Changes to a nanobody against macrophage mannose receptor 1-like

The target was macrophage mannose receptor 1-like from Diabrotica virgifera virgifera.

Target sequence: TIEAPTPLRGLRGFDKEKDTIVFEDTIYYIGYAWEGNWLQAMFHCKSLDMDLLSIESKEENDFLSRKLKELLQGREYNFYTSGTRLPYNKWIWMSTGRPVTFTNWKPNEPNNYMDNDETCIEVQYRYETGLRWNDENRETSDNVICEAKITKDCELNSYNNV

Starting nanobody, numbered sequentially along the chain: EVQLLESGGGLVQPGGSLRLSCAASGRTFSNAPMAWFRQAPGKERELVSEITWNGNTKYADSVKGRFTISRDNSKNTLYLQMNSLKPEDTAVYYCNALVDEGGFVLNYWGQGTLVTVSS

A model of the two together, with the target as the first chain:
């Protein structure tokens, strides 16, 4: 059963074909109207019963790039992901606890500047290039993409039939 | 019903000016990014200008310096002042809003208003 995450259910004007962004077992929310620093982004997605984005394959990156092109129509946005090197000075996805293996950095990123201010992964959406990755200071205000698994095991306390 | 209604299009000579309006109804859009798009015959729709809720603006290079986007939240209306018009500005101009409604991203589109720049 495909169920929208809590913030997506019952939404007036919801167009399942346009508003439901699903790749394999993952559903996404594009939070272009929310801004905050990296920690706030992590918390915001959790408050929606979702996780901050992790991109673990080229196919996932390309899929999101295509969907954002349809949605944003040439608008440019930057979005936080859960990617960070803060815990261990190695890039990890905080939302999954797995190392970053697939990458799609912009040319010359992550750069070699000699401070540790740029410890988080943001994705930058641009019309011509799709999603490319940049390291960013965790205090910079950015938009957010949240994700959630379409659960096969979750049955308890479900309000999906409302 | 939520609606975006464009007006102010028409025929104008090169070098002339027009002001487009987009009246929104059925809800407020004060917290939504709003934008003008245009589509010339046989071409893809392109972003002309956008404005955020706090007044930040962006313009396509082809219109920078000639067009000015603005909004009046008290009237729930978006404007595009178009000066120094050129034949290549001929297009149907569409108003657009990106709305976050309960966590969903929704595109609302107007029906468009035709601008023709011709001698």
């Amino acid at each position: 059963t495909i169920e929208a995450p809590t913030p997506l259910r019952g939404l007036r004007g919801f167009d399942k074909e346009k508003d439901t962004i699903v790749f394999e077992d993952t559903i996404y929310y594009i939070g272009y109207a929310w801004e905050g620093n990296w920690l706030q982004a992590m918390f915001h997605c959790k408050s929606l019963d979702m996780d901050l984005l992790s991109i673990e394959s080229k196919e996932e990156n390309d899929f999101l790039s295509r969907k954002l092109k349809e949605l944003l129509q040439g608008r440019e946005y930057n979005f936080y992901t859960s990617g960070t090197r803060l815990p261990y000075n190695k890039w990890i996805w905080m939302s999954t606890g797995r190392p970053v293996t697939f990458t799609n950095w912009k040319p010359n990123e992550p750069n070699n500047y000699m401070d540790n201010d740029e410890t988080c992964i943001e994705v930058q959406y641009r019309y011509e290039t799709g999603l490319r990755w940049n390291d960013e200071n965790r205090e910079t205000s950015d938009n957010v993409i949240c994700e959630a698994k379409i659960t096969k095991d979750c049955e308890l306390n479900s309000y999906n039939n409302v | 019903e939520v609606q975006l209604l464009e007006s102010g299009g028409g025929l104008v000579q090169p070098g002339g000016s027009l002001r487009l309006s987009c009246a929104a109804s059925g809800r407020t859009f004060s917290n939504a990014p709003m934008a003008w798009f245009r589509q010339a015959p046989g071409k893809e729709r392109e972003l002309v200008s956008e404005i955020t809720w706090n007044g930040n603006t962006k313009y396509a290079d082809s219109v920078k310096g000639r067009f000015t986007i603005s909004r009046d939240n008290s009237k729930n209306t978006l404007y595009l002042q178009m000066n120094s018009l050129k034949p290549e500005d001929t297009a149907v101009y569409y108003c657009n809003a990106l709305v976050d409604e309960g966590g969903f991203v929704l595109n609302y589109w107007g029906q468009g208003t035709l601008v023709t720049v011709s001698s």

All structures and changes in binding described here were computed, not measured.

L98F with L106I, both in the binder's CDR3, made predicted binding weaker. Leu98 had packed against the target's Tyr32 and Arg75 and formed a backbone hydrogen bond to Tyr32, while Leu106 only grazed the target's Asp19. The mutant could not be placed reliably on the target, so its contacts were unknown. A rigid ring may have fitted poorly where leucine sat, but the pair did not separate the two effects.

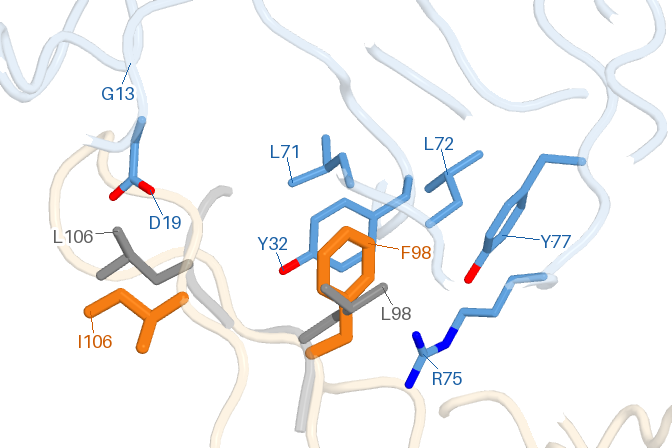
L98F and L106I near target Asp19, Tyr32 and Arg75, with old side chains in gray, new ones in orange and target residues in blue. In every panel, a dashed line is a polar contact in that particular model; the discussion ignores those that don't recur across predictions.

In terms of predicted binding, N96F with G102N left the binder inferior to the parent sequence. In CDR3, Asn96 had hydrogen-bonded to the target's Arg75, and Gly102 had brushed the target's Leu11. No dependable model of the complex emerged. Phenylalanine has no side-chain acceptor to replace that bond, though giving the flexible glycine a side chain could also have mattered.

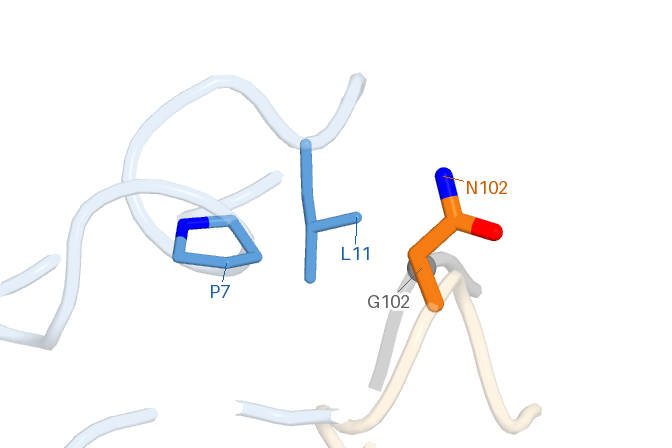
G102N beside target Pro7 and Leu11.

The D100E and G102S mutant roughly kept its predicted affinity. Asp100 in CDR3 had hydrogen-bonded to the target's Tyr29; the longer glutamate packed against that ring instead and preserved the backbone bond to Tyr32. Ser102 made no consistent contact, and the binder's Leu98 picked up the target's Leu71. Packing seemed a fair exchange for the hydrogen bond, and the parent sequence stayed.

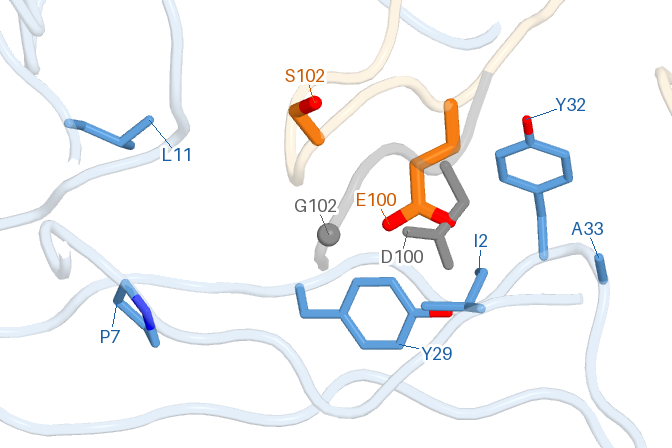
D100E and G102S with target Leu11, Tyr29 and Tyr32.

Think of F104L as a predicted upgrade to binding. Phe104 in CDR3 had lain against the target's Leu8, Leu11, Phe14 and Asp19, whereas leucine packed only on Asp19. The contacts did not explain the gain, although a smaller side chain may have let the loop settle more easily. This mutant became the parent sequence.

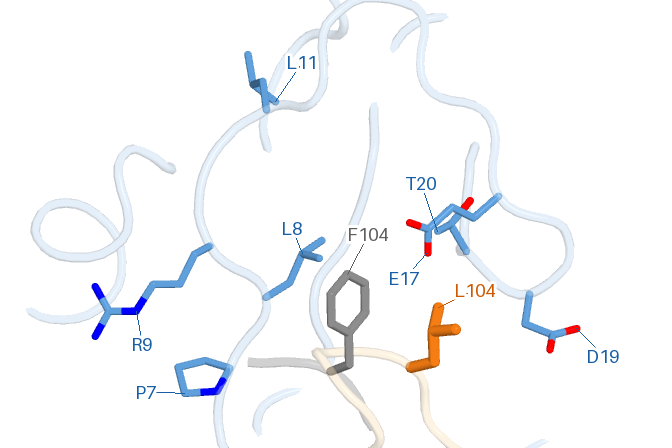
F104L among target Leu8, Leu11 and Asp19.

W53P made little difference to predicted binding. Trp53 in CDR2 had only skimmed the target's Ala33, and proline found no lasting contact, while the binder's Leu104 gained packing on the target's Phe14. The large indole apparently contributed little in this pose. The change was not kept.

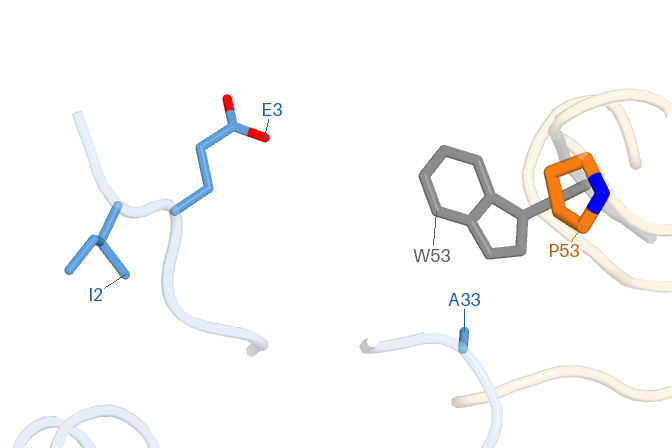
W53P near target Ile2, Glu3 and Ala33.

As modelled, G102F with N107D made the binder far inferior to the parent sequence, with no trustworthy pose. Gly102 had sat at the edge of the target's Leu8 and Arg12, and Asn107, late in CDR3, had hydrogen-bonded to the backbone of the target's Leu71. Aspartate cannot donate a bond to a backbone carbonyl as asparagine can, which may have hurt, as may the bulk added at 102.

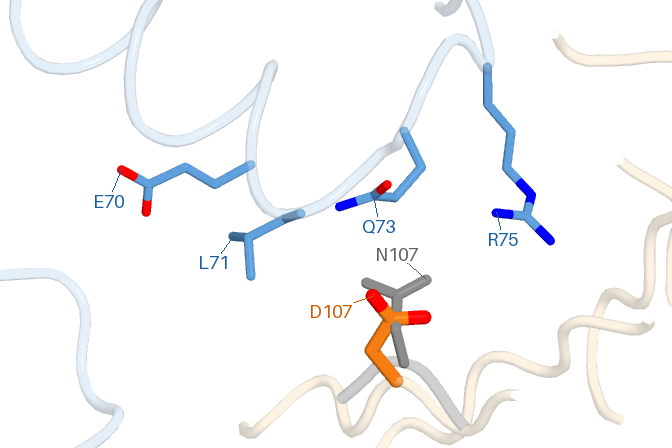
N107D, laid onto the earlier design's pose, near target Glu70, Leu71 and Gln73.

The L98F mutant, this time with no accompanying change, lost much of its predicted affinity. Leucine's fit against the target's Tyr32 and Arg75 gave way to a complex that could not be modelled with confidence. Phenylalanine was therefore enough to do the damage, suggesting that being hydrophobic did not suffice here and that shape mattered.

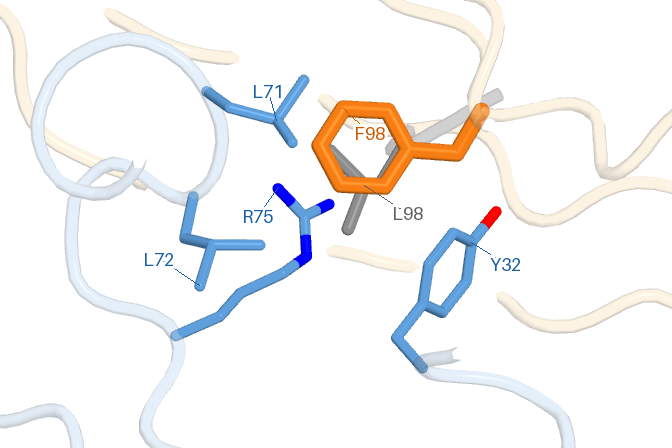
L98F beside target Tyr32, Leu71 and Arg75.

E50M with N107D amounted to a large downgrade in predicted binding. Glu50 in the binder's CDR2 had packed on the target's Arg75, formed a salt bridge with it and hydrogen-bonded to Tyr77. Neutral methionine could not supply that charge pairing, and no reliable pose was found. Because N107D again disturbed the link to the target's Leu71 backbone, neither change could be blamed alone.

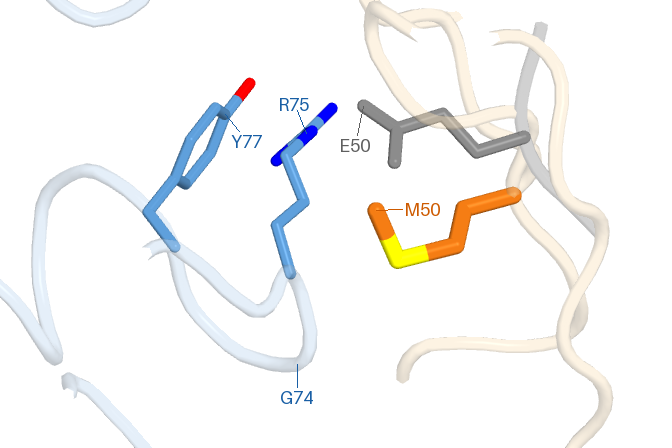
E50M facing target Arg75 and Tyr77.

N56K with G103L made predicted binding stronger. Position 56 in CDR2 had no stable contact before or after. In CDR3, however, Gly103 had merely brushed the target, and leucine now packed against its Pro7, Leu8, Ile27, Tyr29 and Met50. The pose shifted: the binder's Trp53 reached Glu35, Asp100 reached Ala33, and Val105 formed a backbone bond with Asp19. The binder's Arg45 lost its bond to Gln73, and Leu98 and Asp100 lost their backbone bonds to Tyr32. Covering a hydrophobic patch was the likeliest benefit, though it was not tested separately. Both changes entered the parent sequence.

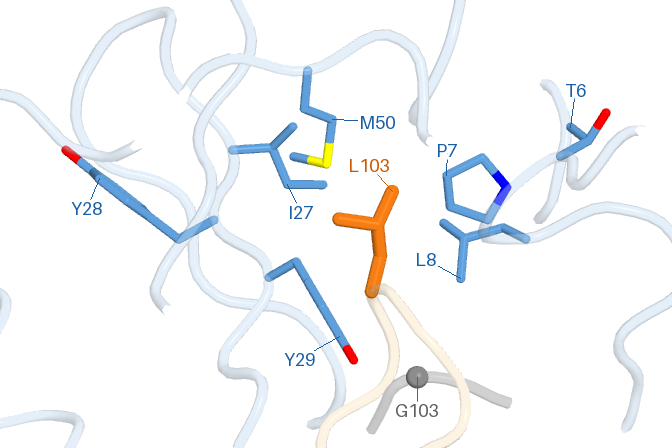
G103L against target Pro7, Leu8, Ile27, Tyr29 and Met50.

For binding the target, L98A with L103I was predicted to be inferior to the parent sequence. Ala98 still touched the target's Tyr32 but no longer reached Leu71 or Arg75. Ile103 kept Tyr29 and found Tyr159, giving up the rest of the hydrophobic patch. The pose moved again, restoring the bond from the binder's Arg45 to Gln73 but breaking the backbone bond from its Val99 to Tyr32. Both shortening at 98 and earlier branching at 103 plausibly loosened the packing.

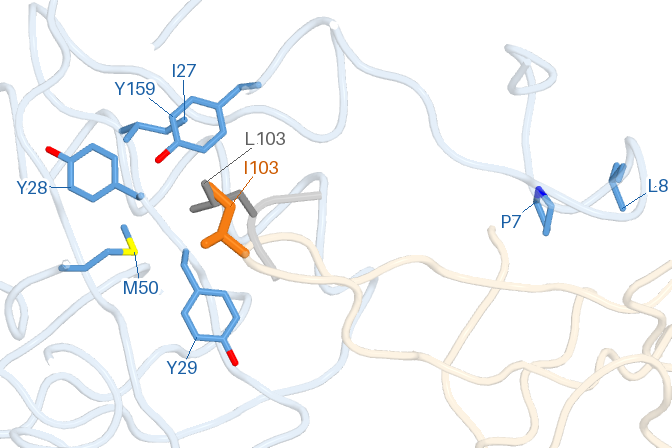
L103I with target Leu8, Ile27, Tyr29 and Tyr159.

The L98Q mutant suffered a large loss of predicted affinity and had no convincing pose. Leu98 had been nestled among the target's Tyr32, Leu71 and Arg75. Glutamine is of similar size, but its amide presumably paid to shed water without finding good partners there.

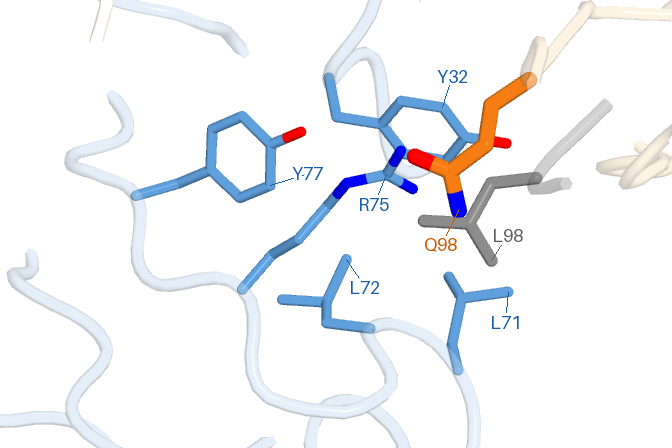
L98Q among target Tyr32, Leu71 and Arg75.

Think of P33N with D100H as a large predicted upgrade to binding. Pro33 in CDR1 had simply packed on the target's Tyr32; asparagine kept that contact and added a backbone hydrogen bond to Arg75 and a hydrogen bond to Tyr77. His100 gave up aspartate's bond to the target's Tyr29, but packed on both Tyr29 and Tyr32, bonded to the backbone of Ile30 and regained the backbone bond to Tyr32. Elsewhere, the binder's Lys56 formed a salt bridge with Glu35, its Glu50 packed on Tyr77 and its Leu98 recovered the backbone bond to Tyr32, while some packing by Phe37, Trp53 and Leu103 was lost. Both new residues seemed suited to a surface mixing tyrosine rings with exposed backbone, and both were carried forward, their individual shares unknown.

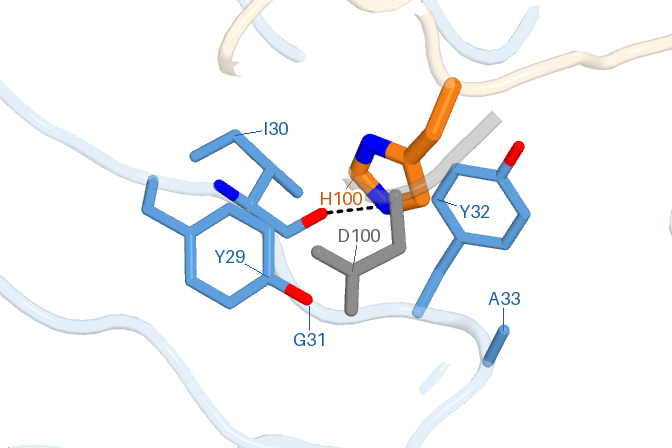
D100H beside target Tyr29, Ile30 and Tyr32.

L98V made predicted binding much weaker. Valine still packed on the target's Tyr32 and Arg75, but the backbone bonds to Tyr32 from both this position and the binder's His100 disappeared. A shorter side chain branching close to the backbone may have seated the loop less well.

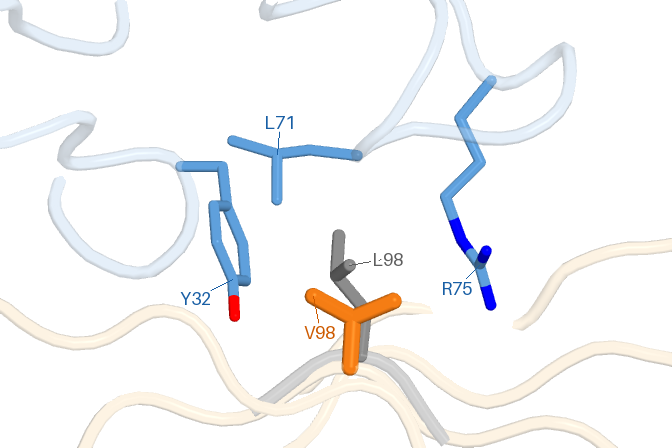
L98V near target Tyr32, Leu71 and Arg75, with the old binder laid onto the new pose.

In terms of predicted binding, L98S left the binder far inferior to the parent sequence. Serine hydrogen-bonded to the target's Tyr32 but abandoned the packing on Tyr32 and Arg75. The binder's His100 gained contact with Ala33 and again lost its backbone bond to Tyr32. A small polar group was apparently no substitute for leucine's nonpolar bulk.

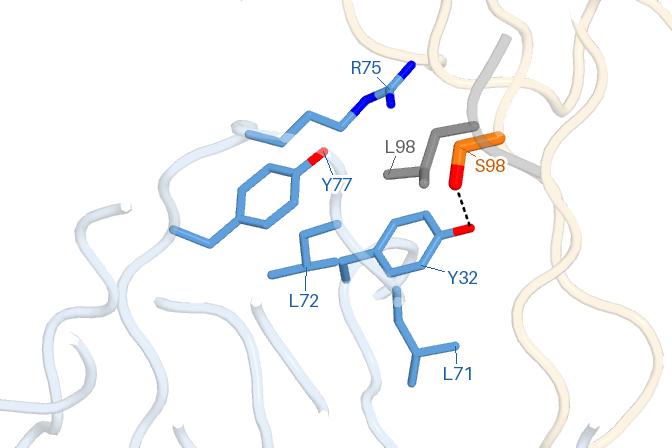
L98S near target Tyr32 and Arg75.

The N33W and M34Y mutant was predicted to lose affinity heavily. Trp33 packed on the target's Tyr32 and Tyr77 and still bonded to Tyr77, but lacked the backbone bond to Arg75. Tyr34, like methionine, scarcely met Arg75. The binder's Trp53 gained Ile2, while its Glu50 lost the bond to Tyr77. Two large rings in CDR1 may have upset the polar network or the loop's own fold.

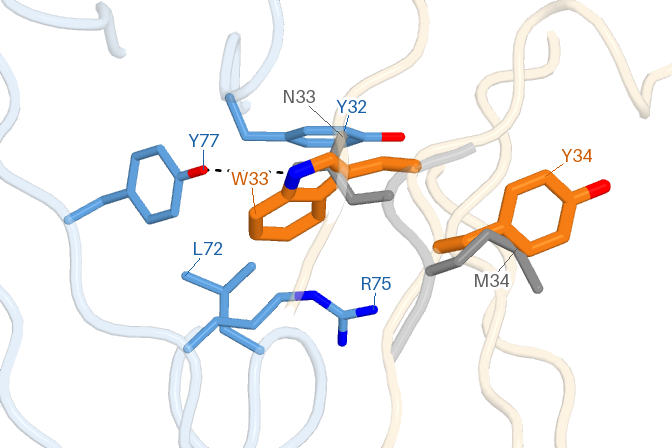
N33W and M34Y near target Tyr32, Arg75 and Tyr77.

M34L with V105P counted as an upgrade in predicted binding. Leu34 remained marginal to the target's Arg75. In CDR3, Pro105 retained valine's packing on the target's Tyr32 and Leu71 and added Ile21, and the binder's Trp53 gained Ile2 and Glu35. Asn33 stopped packing on Tyr32, and Leu98 and His100 lost their backbone bonds to it, so those bonds were evidently dispensable in this setting. Proline may have stiffened the loop while filling a nonpolar site, though Leu34 could have helped from within the fold. The pair joined the parent sequence.

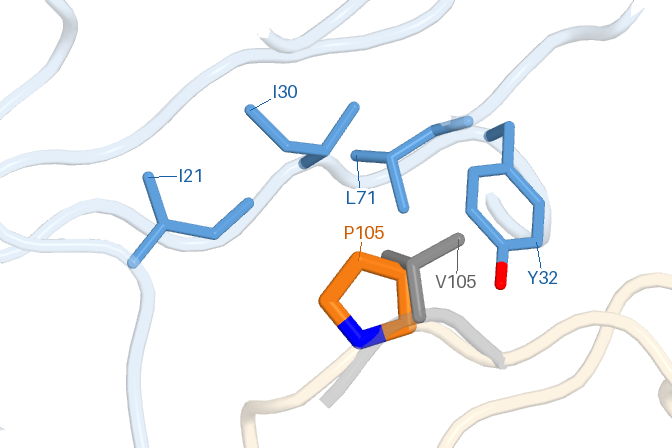
V105P against target Ile21, Tyr32 and Leu71.

L98D made predicted binding much weaker, and the mutant could not be confidently positioned. Leucine had packed on the target's Tyr32 and Arg75. Although a nearby arginine might seem to invite an acid, the site appeared to need leucine's shape and nonpolar surface, and partly burying a short carboxylate would be costly.

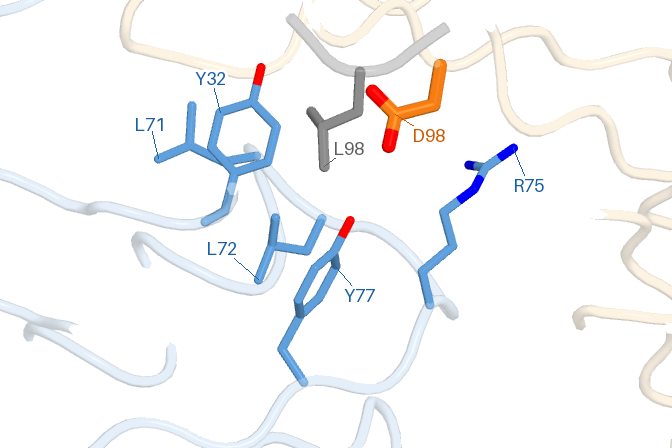
L98D beside target Tyr32 and Arg75.

With L34D and N54M, the binder was predicted to be inferior to the parent sequence. Asp34 stayed peripheral to the target's Arg75. In CDR2, Asn54 had hydrogen-bonded to the target's Glu35, whereas methionine only grazed Ile2 and Ala33. The neighboring Trp53 lost its bond to the Tyr32 backbone and its packing on Trp34 and Glu35. New contacts with Tyr32 from the binder's Asn33 and His100 did not compensate. A loosened CDR2 could explain this, as could a charge at the usually inward-facing position 34.

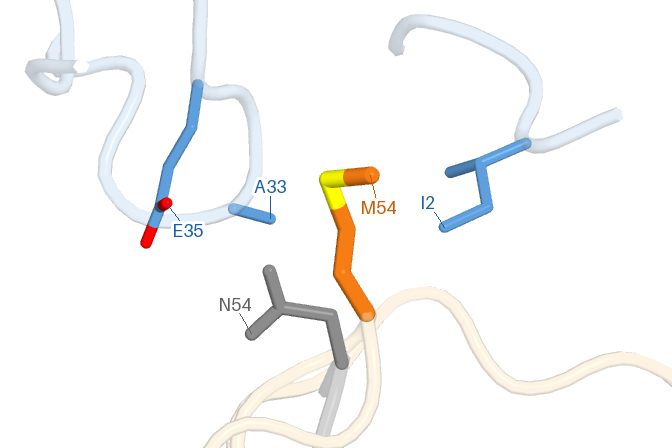
N54M near target Ile2, Ala33 and Glu35.

The best design carried P33N, M34L, N56K, D100H, G103L, F104L and V105P. It was predicted to bind far better than the starting nanobody, with a confidently modelled interface.

Final sequence: EVQLLESGGGLVQPGGSLRLSCAASGRTFSNANLAWFRQAPGKERELVSEITWNGKTKYADSVKGRFTISRDNSKNTLYLQMNSLKPEDTAVYYCNALVHEGLLPLNYWGQGTLVTVSS

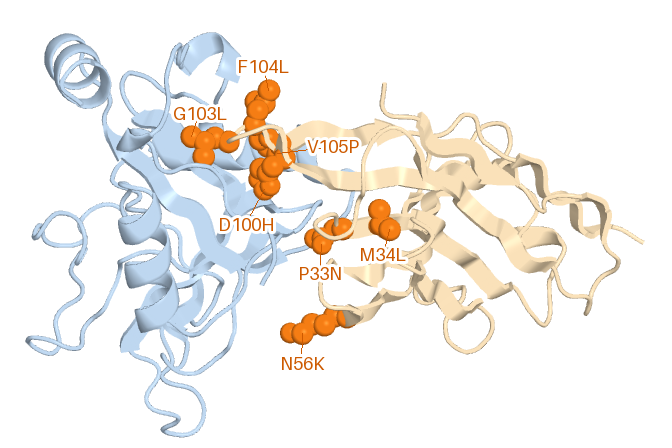
The whole final complex, with the target in pale blue, the binder in pale orange and side chains differing from the start as orange spheres.

The predictions favored a binder built around the target's Tyr32 and Arg75. Leucine at binder position 98 packed on both, and every replacement tried, whether aromatic, smaller, polar or charged, came with weaker predicted binding. Around it they favored polar partners: Glu50 and Asn96 for the target's Arg75, Asn33 for Arg75 and Tyr77, Asn107 for the Leu71 backbone, and Asn54 and Lys56 for Glu35. The evidence for these came from paired changes, so each assignment was less certain than Leu98.

Along CDR3, the models preferred histidine at 100 against the target's Tyr29 and Tyr32, and moderately sized nonpolar residues beyond it. In the final pose Leu103 lay on the target's Thr20 and Tyr29, Leu104 on Asp19 and Thr20, and Pro105 on Ile21, Tyr32 and Leu71. Trp53, replaceable early on, ended up covering the target's N-terminus and Ala33 to Glu35. The predictions argued against replacing Leu98, crowding CDR1 with rings, swapping the polar partners for hydrophobic residues, or putting aspartate at 34 or 107.